Engineer: The target is a bacterial YopX protein domain-containing protein.

Target sequence: MNTIQYIKDWISNKESFSFFLPDGPQGRPFDKQYLIDGVIENQNGVTIKMSGGIEFEFEGEVQYRDEFCNLIVNGFSVLRYKVNGVVNSEYLEGEFCLNGF

Starting nanobody, numbered sequentially along the chain: EVQLVESGGGVVQPGGSLRLSCAASGSISDNVMMAWYRQAPGKQRELVALIWGDRPLKSADSVKGRFTISRVNAKDTVYLQMNSLRPEDTALYYCYMFAMEGGRFKSYWGQGTLVTVSS

Predicted complex (target, then binder):
């Protein structure tokens, strides 16, 4: 199965989301739930758009692990966490997690 | 390496109560996600309740109002208080923990504790 298609399917079966950045739970509070507005493929990678002006831009070929309510994304060369169009943080390695219900 | 050990399972009549405990051996962060899952014979494992730190976040609709997940800060133990038990709650109950270690997310599972609800 195509990785991006798997991510889209995983998201489509859930109604509410949160996330963990590669610096883990200590870097971001796990205190809000969001919607995902879309998953957009481009020539350089994939972008996950969330509510609240939040976007995750992944460059490179991403991989995934499905661990029940946690979808882990890795293998990216760059992950940009964007808020309202502004890059808030950037990661060159590590893992990202969507938590969904 | 973290190990999770469940306890508190047993045989109980419909309408009864049980309290499950899950103790983590080893050092864990206060900021982890922990959960209870269950698996009945012939069914897939399903989420029962999920907690972040000491804040419950989600429970299955089938247990809403009957089961309460909790964790006390500074303790490596999560609890599941199960009230008004029904025969359909019969299952093997697993403790689950999700944490970040060395830049990678890692899942831990306990061995399970059996709950049987029968008259």
């Amino acid at each position: 199965m195509n990785t991006i298609q798997y991510i889209k399917d995983w998201i489509s079966n859930k109604e509410s989301f949160s996330f963990f950045l590669p610096d883990g739970p200590q870097g971001r509070p796990f205190d809000k739930q969001y919607l995902i507005d879309g998953v957009i493929e481009n020539q350089n990678g994939v972008t996950i758009k969330m509510s609240g002006g939040i976007e995750f831009e992944f460059e490179g070929e991403v991989q995934y692990r499905d661990e029940f309510c946690n979808l882990i994304v890795n293998g990216f060369s760059v992950l940009r966490y964007k808020v309202n169009g502004v890059v808030n943080s950037e990661y060159l390695e590590g893992e990202f997690c969507l938590n969904g219900f | 390496e973290v190990q999770l050990v469940e306890s508190g399972g047993g045989v109980v009549q419909p309408g009864g109560s049980l309290r499950l405990s899950c103790a983590a051996s080893g050092s864990i962060s206060d900021n982890v996600m922990m959960a209870w899952y269950r698996q009945a014979p012939g069914k897939q494992r399903e989420l029962v309740a999920l907690i972040w730190g000491d804040r419950p976040l989600k429970s299955a609709d089938s247990v809403k109002g009957r089961f309460t997940i909790s964790r006390v800060n500074a303790k490596d133990t999560v609890y599941l208080q199960m009230n008004s038990l029904r025969p359909e709650d019969t299952a093997l109950y697993y403790c689950y923990m999700f944490a970040m270690e060395g830049g990678r997310f890692k899942s831990y599972w306990g061995q399970g504790t059996l709950v049987t609800v029968s008259s």

Analyst: All the structures and outcomes here are computed predictions, with no experimental check.

Engineer: What does S29F do in the binder's CDR1?

Analyst: Predicted affinity holds level. Ser29 only grazes the target's Gln26, and the phenylalanine finds no lasting partner.

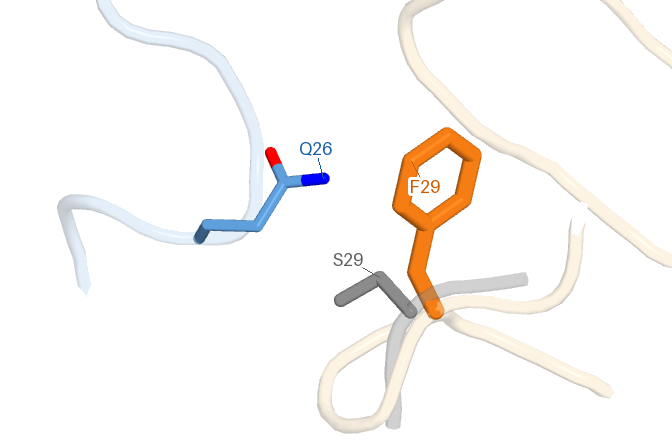
S29F near the target's Gln26, with the old side chain gray, the new one orange and target residues blue. The close-ups each come from a single predicted structure, whose polar contacts are dashed; a bond that most other predictions lack is treated as absent in the text.

Engineer: And M100R, in CDR3?

Analyst: Computed binding stays about the same. Met100 rests against the target's Pro22 and Gly24. Arginine keeps the Gly24 contact and hydrogen-bonds to the backbone of Leu21 and Pro22, apparently an even trade.

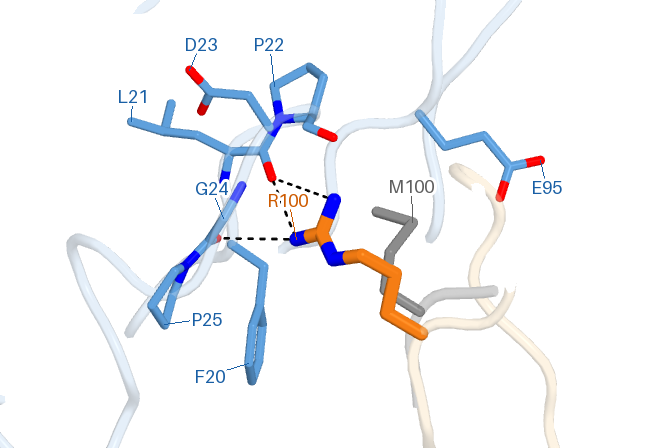
M100R with target residues Leu21, Pro22 and Gly24.

Engineer: What about a negative charge in CDR1, with S29D?

Analyst: It is predicted to be neutral. Asp29 makes no steady contact either. Elsewhere, the binder's Arg55 gains a salt bridge to the target's Asp31, while the binder's Met33 leaves the target's Phe30.

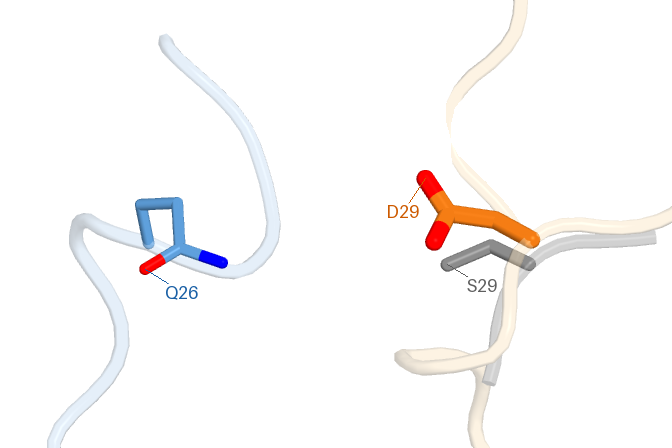
S29D near the target's Gln26.

Engineer: How does S29R/R55E/F105Y fare?

Analyst: The combination is predicted to be tolerated, without a gain. Arg29 and CDR2's Glu55 have no stable target contacts. In CDR3, Phe105 lies against the target's Phe20, Ile72, Glu95, Phe96 and Cys97. Tyrosine keeps that packing except with Phe96 and adds a hydrogen bond to the target's Leu21 backbone, so another aromatic ring seems to fit.

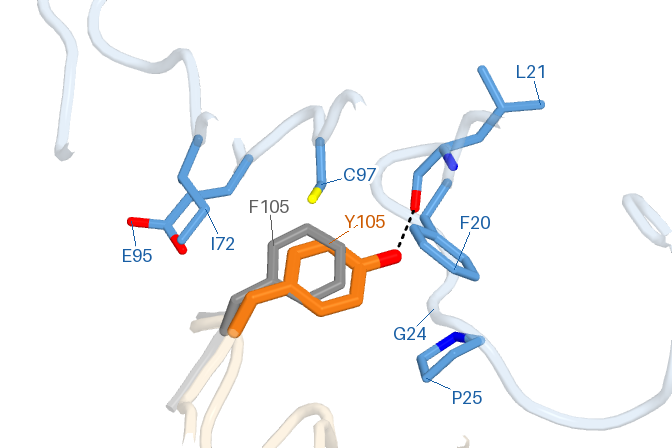
F105Y with target residues Phe20, Leu21, Ile72, Glu95 and Cys97.

Engineer: Next is W52N, in CDR2.

Analyst: Predicted affinity rises, and this becomes the baseline. Trp52 packs against the target's Phe20 and Phe30, while asparagine keeps only Phe30. However, the binder's Leu57 now reaches the target's Asp31 and Gln33, forming a backbone hydrogen bond with the latter. Removing the bulky ring may let CDR2 settle closer.

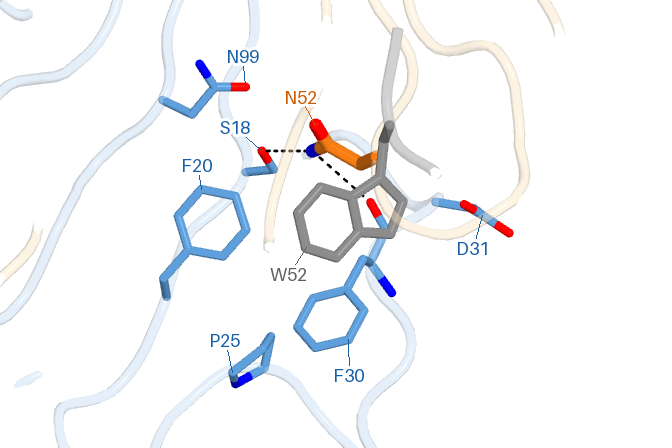
W52N with target residues Phe20, Phe30 and Asp31.

Engineer: What does R104K do in CDR3?

Analyst: It leaves computed binding essentially unchanged. Arg104 forms a salt bridge with the target's Glu95 but also sits near its positively charged Arg65. Lysine still touches Glu95 and drops both the attraction and the repulsion, which may cancel.

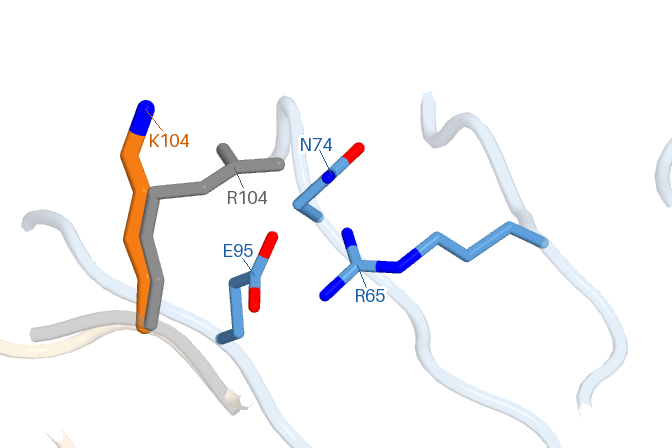
R104K with target residues Arg65 and Glu95.

Engineer: And K58H/F98M/E101V together?

Analyst: They bring a large predicted gain and are carried into the baseline. In CDR2, His58 lies against the target's Phe101, as the lysine did. In CDR3, Met98 keeps the phenylalanine's contacts with the target's Phe20, Asn70 and Cys97 but loses Ile72. The binder's position 101 has no steady contact before or after. These contacts don't explain the gain, and no single mutation can take the credit.

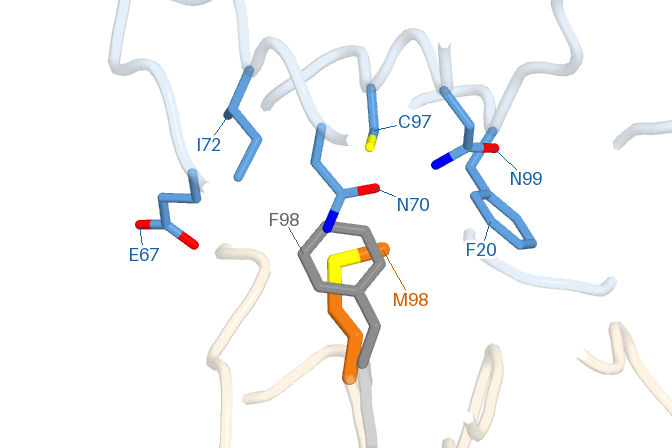
F98M with target residues Phe20, Asn70, Ile72 and Cys97.

Engineer: What happens with S107D, in CDR3?

Analyst: It is predicted to destabilize the complex. Ser107 hydrogen-bonds to the target's Glu67. Aspartate replaces that bond with two negative charges close together, the likely cause.

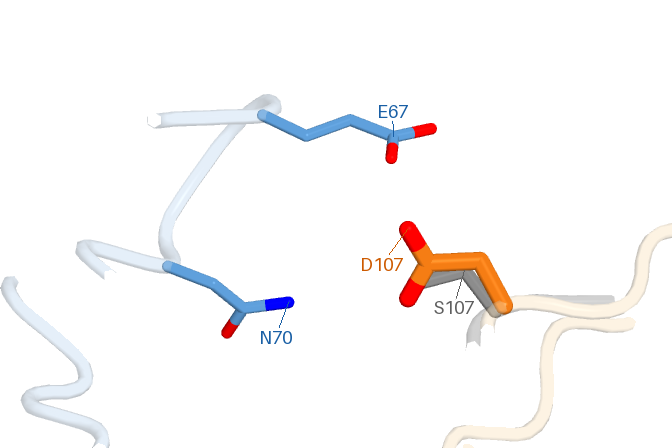
S107D with target residues Glu67 and Asn70.

Engineer: How does M100R do on this baseline?

Analyst: Again, predicted affinity hardly moves. Met100 here touches the target's Pro22. Arginine extends along Pro22, Asp23 and Gly24 and hydrogen-bonds to that loop's backbone. Such bonds may only repay the cost of shedding water.

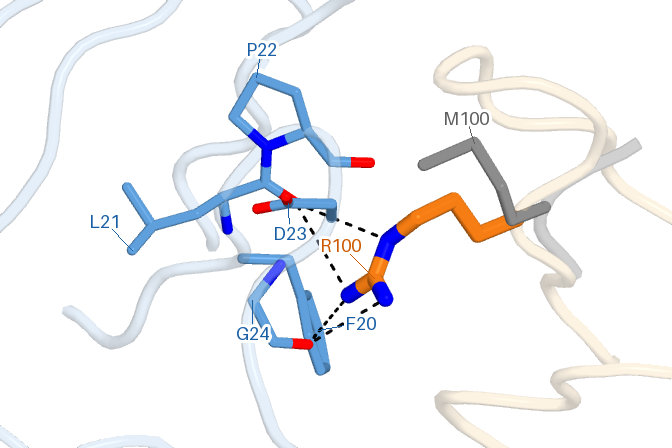
M100R with the target loop from Leu21 to Gly24.

Engineer: What about H58Q?

Analyst: Computed binding goes down sharply. The binder's residue 58 moves from the target's Phe101 to its Gln33. The binder's Leu50 also loses Phe101, and Leu57 loses its backbone hydrogen bond. Packing at 58 therefore seems to hold CDR2 in place.

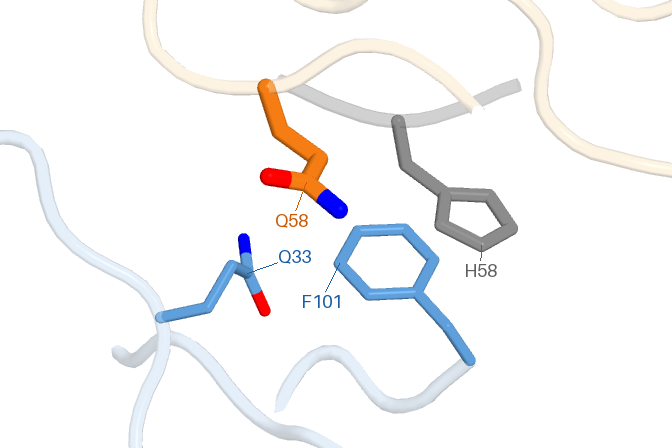
H58Q with target residues Gln33 and Phe101.

Engineer: And R55W, also in CDR2?

Analyst: The prediction is no real change. Arg55 now has a salt bridge with the target's Asp31, and tryptophan simply leans on that residue. The charge pair appears dispensable.

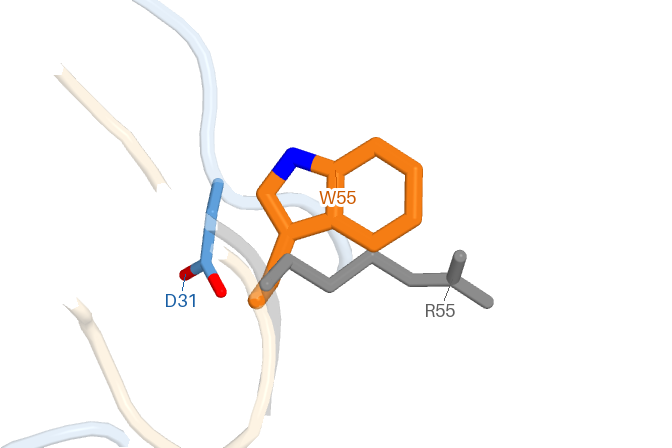
R55W with the target's Asp31.

Engineer: What does D30S do in CDR1?

Analyst: Predicted affinity is about level. Asp30 brushes the target's Gln26 and serine brushes its Pro25, so there seems little to lose or gain.

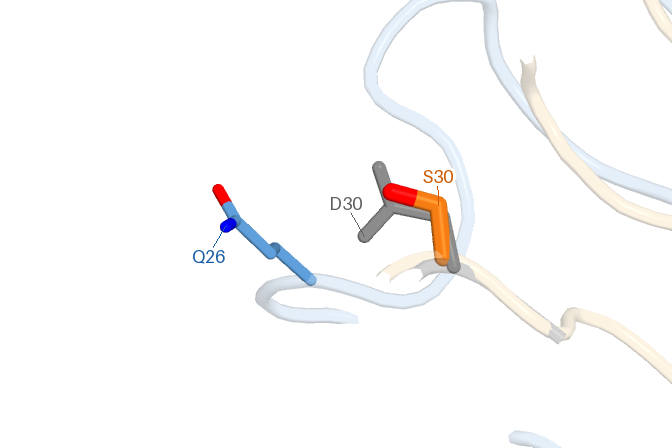
D30S near the target's Gln26.

Engineer: How about L57S, in CDR2?

Analyst: That gives a predicted loss. Leu57 nestles among the target's Ser18, Asp31, Lys32, Gln33 and Phe101. Serine only skims Asp31 and Gln33, and the backbone hydrogen bond to Gln33 goes too. It is probably too small and polar to fill the space.

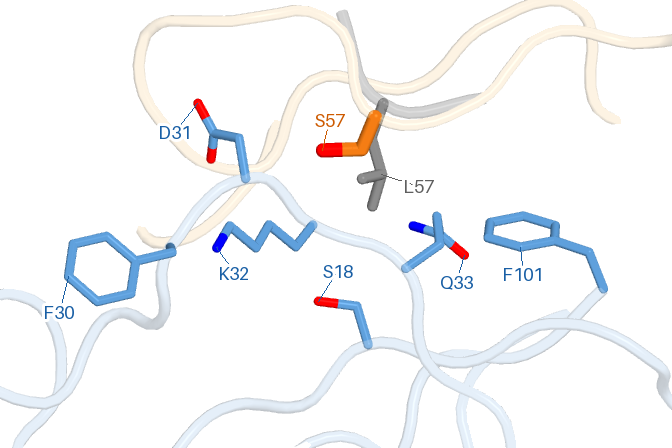
L57S with target residues Ser18, Asp31, Lys32, Gln33 and Phe101.

Engineer: What comes of F105L?

Analyst: It is predicted to be damaging. Leucine retains the target's Ile72 and Cys97 but gives up packing with Phe20, Glu95 and Phe96, along with the backbone hydrogen bond to Arg65. Being hydrophobic is apparently not enough without the broad, flat ring.

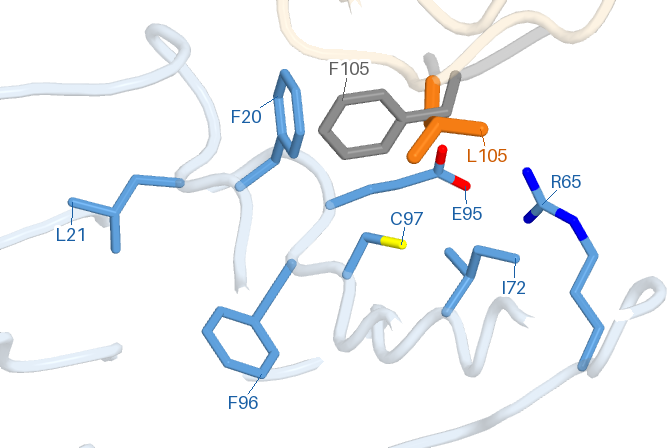
F105L with target residues Phe20, Arg65, Ile72, Phe96 and Cys97.

Engineer: And M33Q, in CDR1?

Analyst: This is predicted to stabilize the complex, and it joins the baseline. Met33 packs against the target's Phe20, whereas glutamine hydrogen-bonds to its Asn70. The binder's Asn52 also gains a hydrogen bond to the target's Asn99, and the binder's Gly103 pairs backbones with Glu95. An amide plausibly suits the asparagines beside this hydrophobic patch.

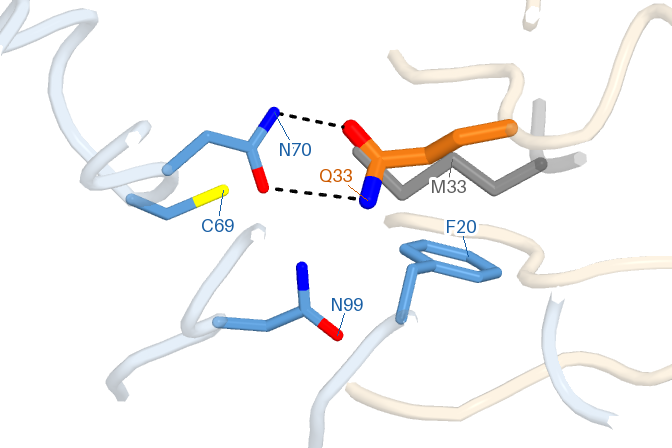
M33Q with target residues Phe20, Asn70 and Asn99.

Engineer: What does H58F do?

Analyst: Computed binding holds steady. Like histidine, phenylalanine rests on the target's Phe101. Either ring seems able to maintain the contact that glutamine loses.

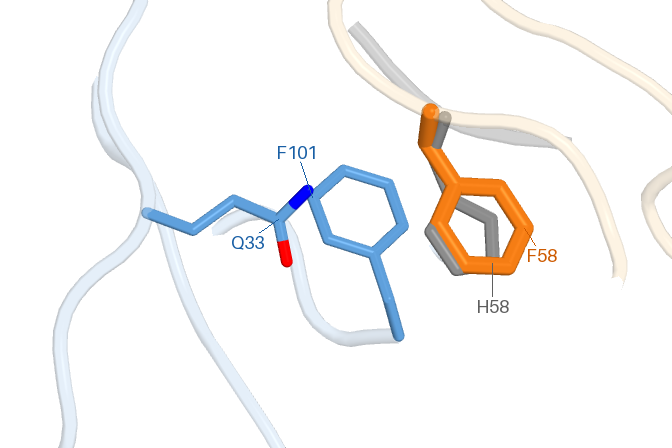
H58F with target residues Gln33 and Phe101.

Engineer: And F105I?

Analyst: Predicted affinity falls steeply. Like leucine, isoleucine packs only with the target's Ile72 and Cys97 and loses the backbone hydrogen bond to Arg65. The binder's Val32 also leaves the target's Phe20. This again suggests the site needs an aromatic ring, and branching next to the backbone may worsen the fit.

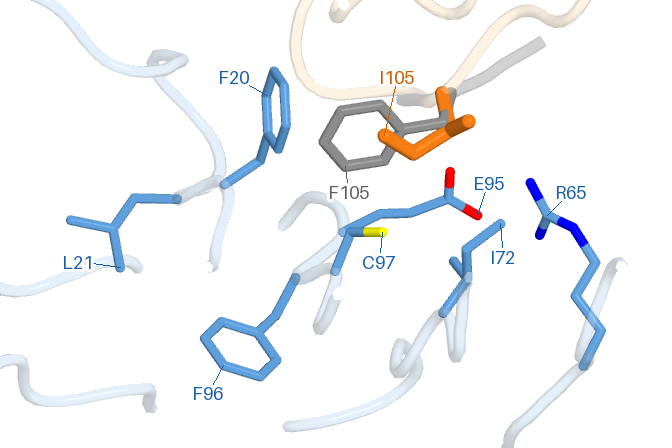
F105I with target residues Phe20, Arg65, Ile72, Phe96 and Cys97.

Engineer: Which design comes out best overall?

Analyst: The one carrying M33Q/W52N/K58H/F98M/E101V. Its predicted affinity is far above the starting nanobody's, and its interface is modelled with confidence.

Final sequence: EVQLVESGGGVVQPGGSLRLSCAASGSISDNVQMAWYRQAPGKQRELVALINGDRPLHSADSVKGRFTISRVNAKDTVYLQMNSLRPEDTALYYCYMMAMVGGRFKSYWGQGTLVTVSS

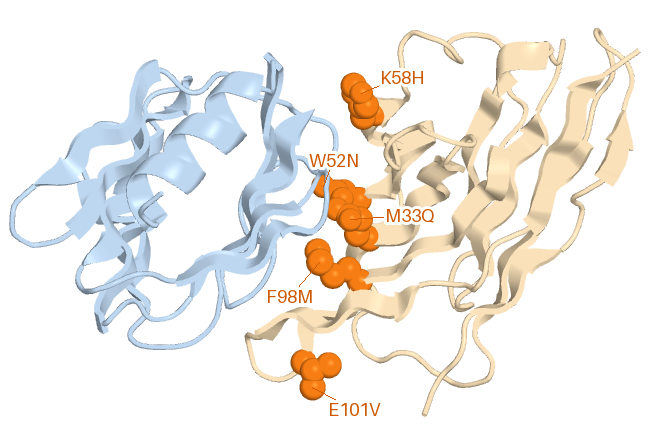
The whole final complex, with the target pale blue, the binder pale orange and the side chains that differ from the start as orange spheres.

Engineer: So what does this target want from a binder?

Analyst: The predictions favor an aromatic ring at binder position 105, covering the target's Phe20, Ile72 and Cys97, with Met98 packed nearby. Around the target's Phe101, they favor a sizeable hydrophobic residue like leucine at binder position 57 and histidine or phenylalanine at 58. Amides at binder positions 33 and 52 suit the target's Asn70 and Asn99, and serine at 107 suits its Glu67.

The mutations tried at binder positions 29, 30, 55, 100 and 104 make little predicted difference, even when they add hydrogen bonds. The predictions argue against leucine or isoleucine at 105, serine at 57, glutamine at 58, the bulky tryptophan at 52, and a negative charge facing the target's Glu67.